# An antibody Fv against a polyubiquitin-like protein

A lone tyrosine marks the binding site on this polyubiquitin-like protein from jawed vertebrates. It sits beside a hydrophobic patch of strands, bordered by charged loops.

Target sequence: MGKIFQVIIYGLRDEKIIIDLGSTEEEMNNTTVLELKTKIVLRLPGNSDSPEDLRLIFANKELKDSAKLSDYQIKDNSVILMILRLPGKN

Starting design: VH: QVQLVQSGAEVKKPGASVKVSCKASGYTFTDYNINWVRQAPGQGLEWMGDIIFIADYIQYDKKFQGRVTMTRDTSISTAYMELSRLRSDDTAVYYCARTSIGYSSSGGFGVWGQGTTVTVSS VL: DIQMTQSPSFLSASVGDRVTITCRASQGISSYLAWYQQKPEKAPKRLIYAASNLASGVPSRFSGSGSGTEFTLTISSLQPEDFATYYCQQYRYVPFTFGQGTKLEIK

Binder residues carry HC (heavy chain) or LC (light chain), and unprefixed residues belong to the target. Numbering is sequential along each chain. Every verdict on binding comes from a modelled interface, so structures and outcomes alike are computed, not measured.

1. The replacement is A to Q at HC position 55, in CDR-H2, where alanine touches L81 and shares a backbone hydrogen bond with N60. The mutant ranks higher than the start and becomes the working design. Glutamine lies against I57, F58 and L81 and hydrogen-bonds to the backbone of A59 and V79, so its length and polar tip probably both help.

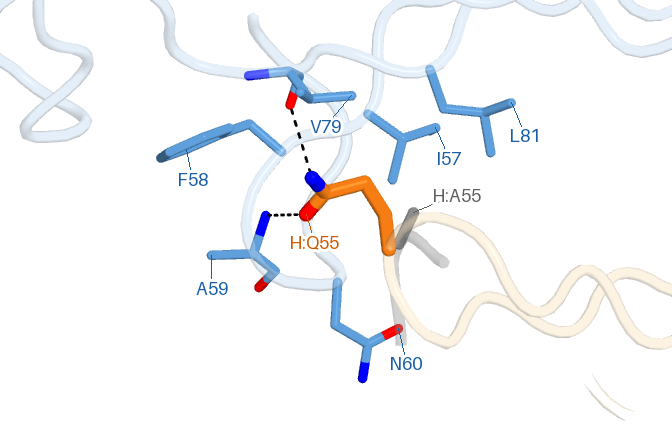
A to Q at HC position 55 near I57, A59, V79 and L81, with the old side chain gray, the new one orange and target residues blue. Here and below, any dashes link polar atoms that lie close in one sampled model; the discussion ignores those that don't recur across predictions.

2. Three LC replacements come together: Q to M at position 27, Y to E at 32 and R to G at 92. LC Q27 grazes L86, LC Y32 rests on R13 and P45, and LC R92 bonds to the P45 backbone and pairs with D49. The predicted loss is large. No reliable pose emerges, though losing both a ring and a salt bridge is a plausible cause.

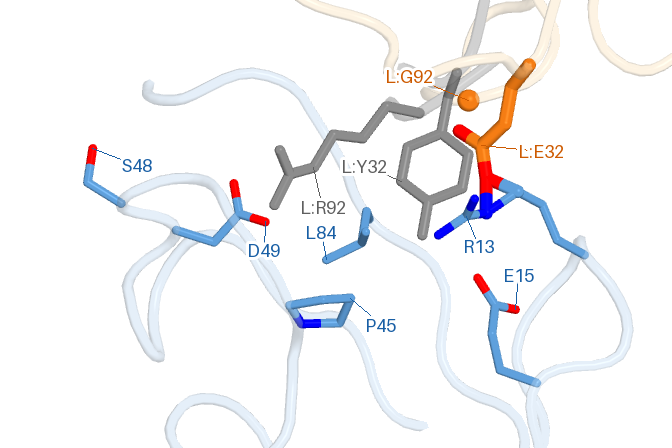
Y to E at LC position 32 and R to G at 92, near R13, P45 and D49.

3. R to Y at LC position 92 changes only the CDR-L3 arginine that holds P45 and D49. The mutant ranks about level with the working design, which stays. Tyrosine hydrogen-bonds to R13, D49 and the P45 backbone and touches L84, apparently making up for the salt bridge.

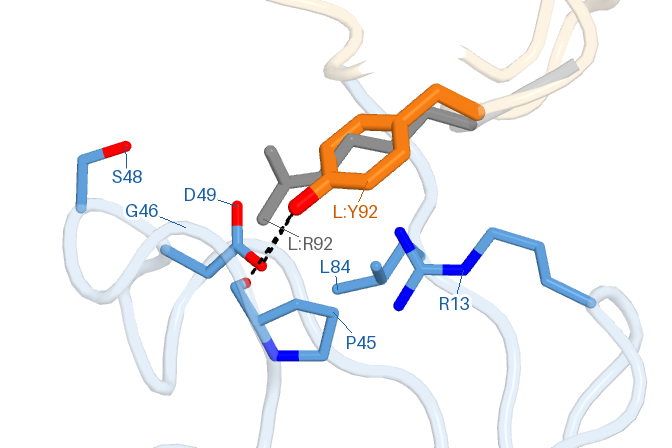
R to Y at LC position 92, near R13, P45, D49 and L84.

4. I to E at HC position 54 replaces the CDR-H2 side chain resting on Y10. This mutant scores far below the working design. It cannot be placed confidently, perhaps because a carboxylate is costly to strip of water beside a hydrophobic surface.

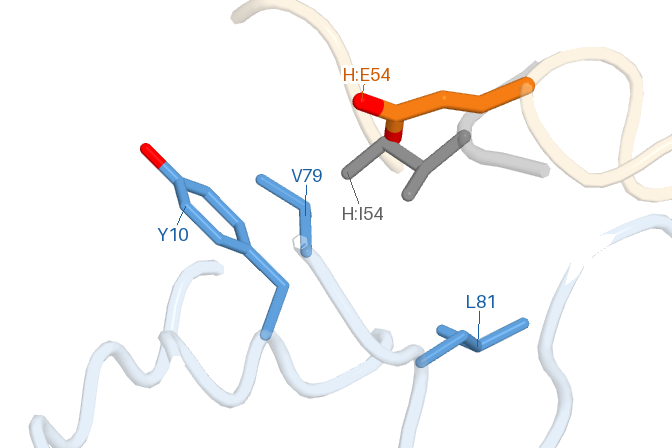
I to E at HC position 54, near Y10, V79 and L81.

5. Q to N at HC position 55 shortens the amide that reaches A59 and V79. A much weaker binder is expected. There is no dependable pose. The shorter amide may miss its partners, although length cannot be the whole story, since alanine gives a defined pose.

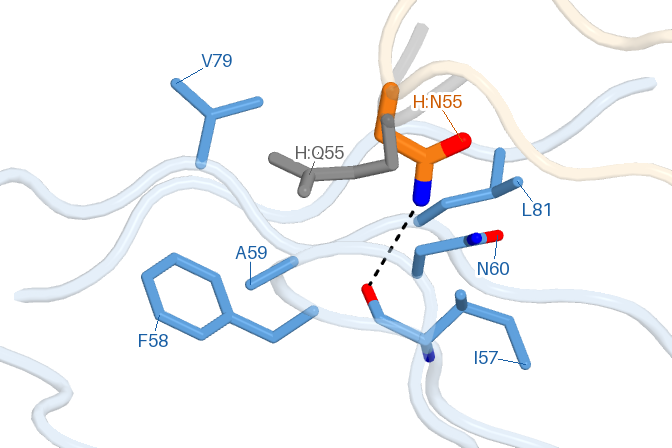
Q to N at HC position 55, near A59, V79 and L81.

6. Y to D at HC position 57 accompanies Y to S at LC position 91 and R to H at LC position 92. HC Y57 covers I57, L81 and I83, LC Y91 touches R13, and LC R92 pairs with D49. The mutant ranks far lower. Its pose is uncertain, and putting charge on the hydrophobic patch is only one possible cause.

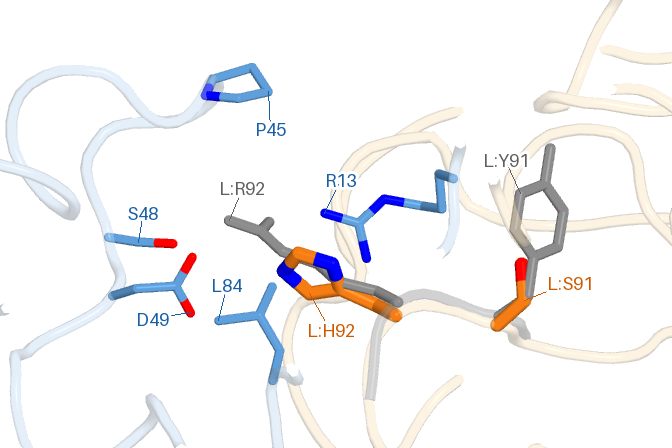
Y to S at LC position 91 and R to H at 92, laid onto the earlier pose near R13 and D49.

7. Q to E at HC position 55 puts an acid in place of the amide bonded to A59 and V79. The result is a predicted loss. Glutamate keeps I57, L81 and A59 but loses F58 and V79, probably because it cannot donate a hydrogen bond to a backbone carbonyl.

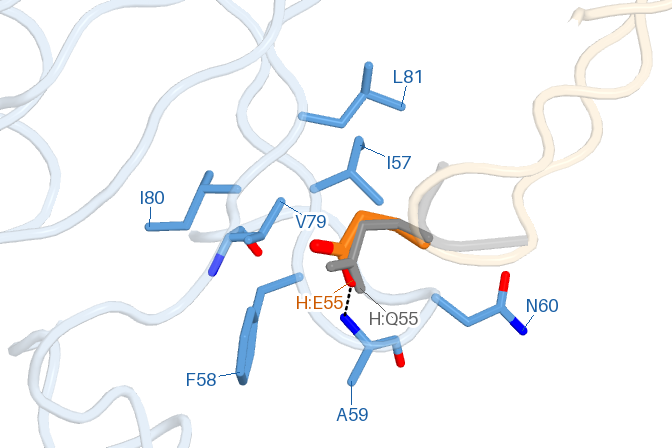
Q to E at HC position 55, near F58, A59 and V79.

8. S to A at HC position 104 joins Y to F at LC position 32 and P to E at LC position 95. Of the old residues, only LC Y32 has steady contacts, with R13 and P45. The mutant scores above the working design and replaces it. HC A104 makes a backbone bond with G11, both it and LC F32 touch L12, and LC E95 forms a salt bridge with R85. Any of these could contribute.

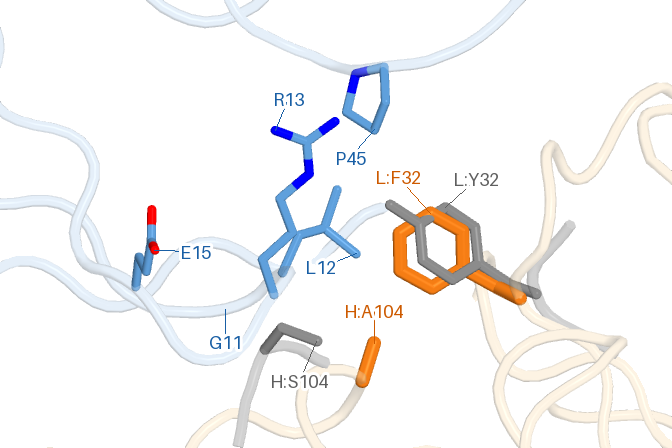
Y to F at LC position 32 and S to A at HC position 104, near G11, L12 and P45.

9. The replacements are Y to M at HC position 103, A to Q at HC position 104 and V to E at LC position 94. The old HC pair contacts G11 and L12, with the tyrosine also reaching I83 and L84, while LC V94 touches I83 and R85. The mutant is expected to be a weaker binder. The HC pair turns to D14 and LC E94 pairs with R85, which seemingly fails to repay the lost packing.

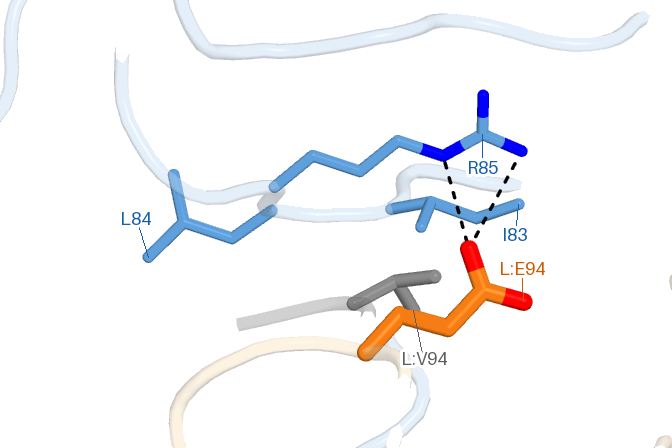
V to E at LC position 94, near I83, L84 and R85.

10. This mutant has Q to V at HC position 55, G to N at HC position 102 and R to T at LC position 92. The old residues respectively bond to A59 and V79, brush G11, and pair with D49. A large predicted loss follows. The pose shifts, and those bonds and the salt bridge disappear. Valine still touches I57 and L81, suggesting that the missing polar contacts matter.

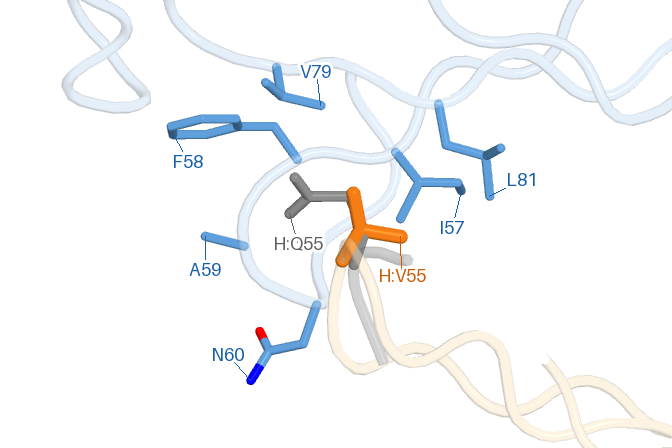
Q to V at HC position 55, near I57, N60 and L81.

11. Q to Y at HC position 55, S to N at HC position 105 and E to I at LC position 95 alter residues that contact the I57 and L81 patch, R13 and D14, and R85, respectively. The mutant ranks lower. HC Y55 meets F58, A59 and V79 but leaves I57 and L81, and the other two make no steady contact. The cost may be shared.

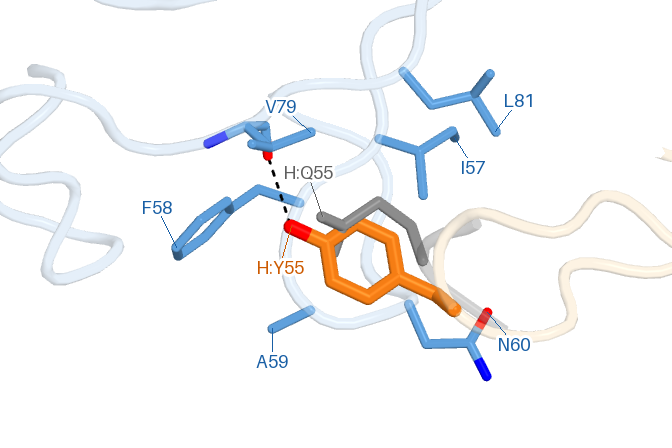
Q to Y at HC position 55, near F58, A59 and V79.

12. Q to G at HC position 55 comes with Y to N at HC position 103 and E to P at LC position 95. The old side chains lie on I57 and L81, lie on L12 and I83, and pair with R85, respectively. The mutant scores far below the working design. No trustworthy pose results, plausibly because several anchors go at once.

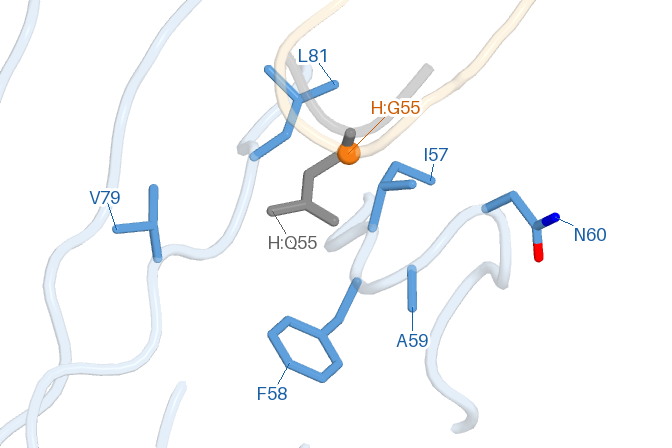
Q to G at HC position 55, near I57, F58 and L81.

13. S to G at LC position 30 removes a CDR-L1 side chain that only skims P45. The outcome is a predicted loss. Glycine has no steady contact, and HC Y103 loses G11 and L84. The local contacts do not explain this result.

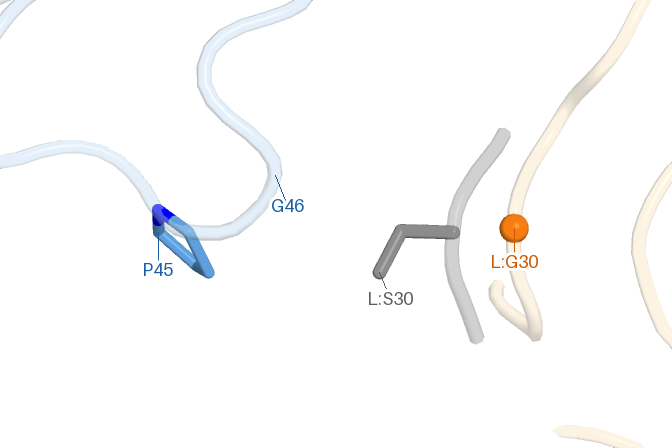
S to G at LC position 30, near P45 and G46.

14. Y to G at HC position 103, A to K at HC position 104 and F to Y at LC position 32 change three residues that touch L12. This is a predicted gain, and the mutant becomes the working design. The pose shifts: the backbones of HC I101, HC G103 and HC K104 bond to D14, HC I52 covers L12, and LC Y32 returns to R13. Glycine may let CDR-H3 curl around D14, but its effect is not isolated.

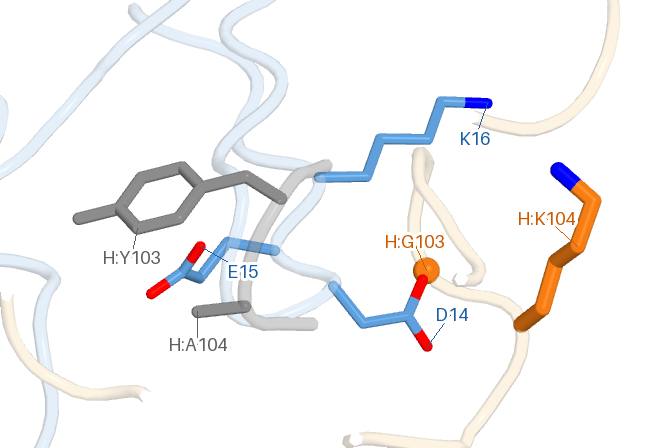
Y to G at HC position 103 and A to K at 104, near D14, E15 and K16, with the old binder laid onto the new pose.

15. Q to Y at HC position 59, G to D at HC position 103 and Y to E at LC position 32 replace partners of R85, D14 and R13, respectively. A weaker binder is expected. HC Y59 touches R55 instead, HC D103 has no steady contact, and LC E32 sits near E15. Repulsion from this acidic stretch is a likely contributor.

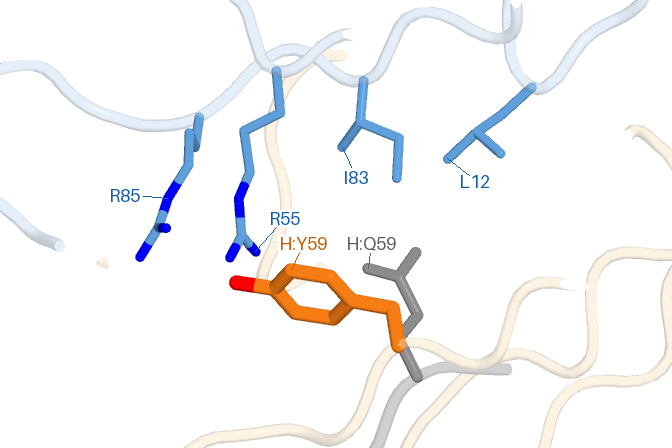
Q to Y at HC position 59, near R55, I83 and R85.

16. The HC replacements are I to L at position 52, I to F at 54 and S to R at 106. HC I52 touches L12 and L81, HC I54 touches Y10, and the HC S106 backbone bonds to D14. The mutant ranks lower. Leucine and arginine keep those contacts, but HC F54 trades Y10 for V79 and HC I101 loses G11 and D14. Added bulk may disturb the fit.

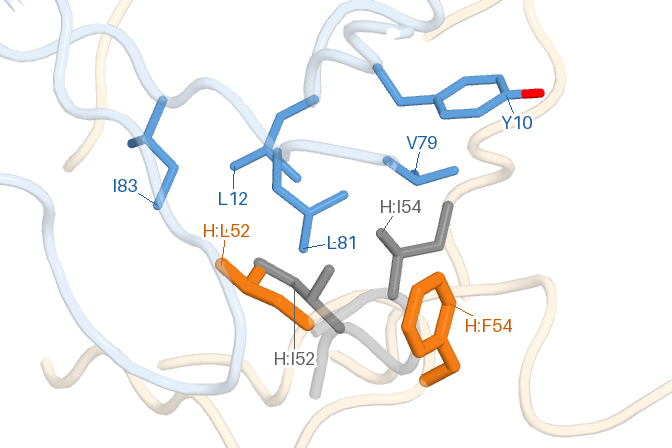
I to L at HC position 52 and I to F at 54, near Y10, L12, V79 and L81.

The best design is mutant 14, which is expected to be a much stronger binder than the start. It carries HC Q55, HC G103, HC K104 and LC E95, and its interface is modelled with confidence.

Final design: VH: QVQLVQSGAEVKKPGASVKVSCKASGYTFTDYNINWVRQAPGQGLEWMGDIIFIQDYIQYDKKFQGRVTMTRDTSISTAYMELSRLRSDDTAVYYCARTSIGGKSSGGFGVWGQGTTVTVSS VL: DIQMTQSPSFLSASVGDRVTITCRASQGISSYLAWYQQKPEKAPKRLIYAASNLASGVPSRFSGSGSGTEFTLTISSLQPEDFATYYCQQYRYVEFTFGQGTKLEIK

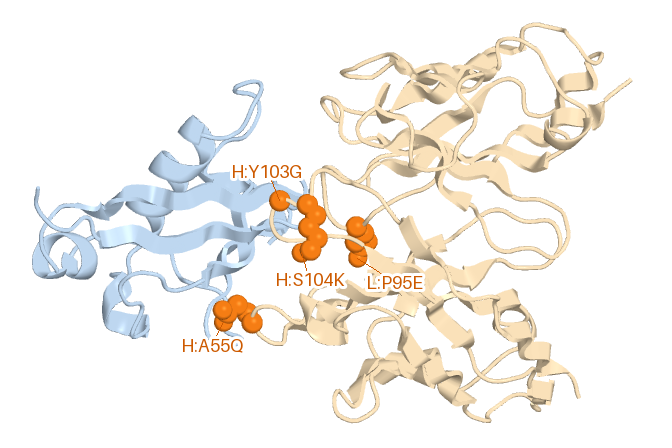
The final complex, with the target pale blue, the binder pale orange and side chains that differ from the start as orange spheres.

The predictions favor a CDR-H2 that covers the hydrophobic strands, with HC I52 on L12 and L81, HC I54 on Y10, and HC Y57 on I57, L81 and I83. At HC position 55 they prefer glutamine, which both packs and reaches the target backbone. CDR-H3 does best presenting its backbone to D14, with glycine at HC position 103.

On the light chain, the favored designs have an aromatic ring at LC position 32, arginine or tyrosine at LC position 92 facing D49, and LC Y93 and LC V94 along I83 to L86. LC E95 is retained, though its salt bridge is absent from the final model. The predictions disfavor acids at HC positions 54 and 55, asparagine at HC position 55 and glycine at LC position 30. Acids at HC positions 57 and 103 or LC position 32 also look unfavorable, but that evidence comes only from combined replacements.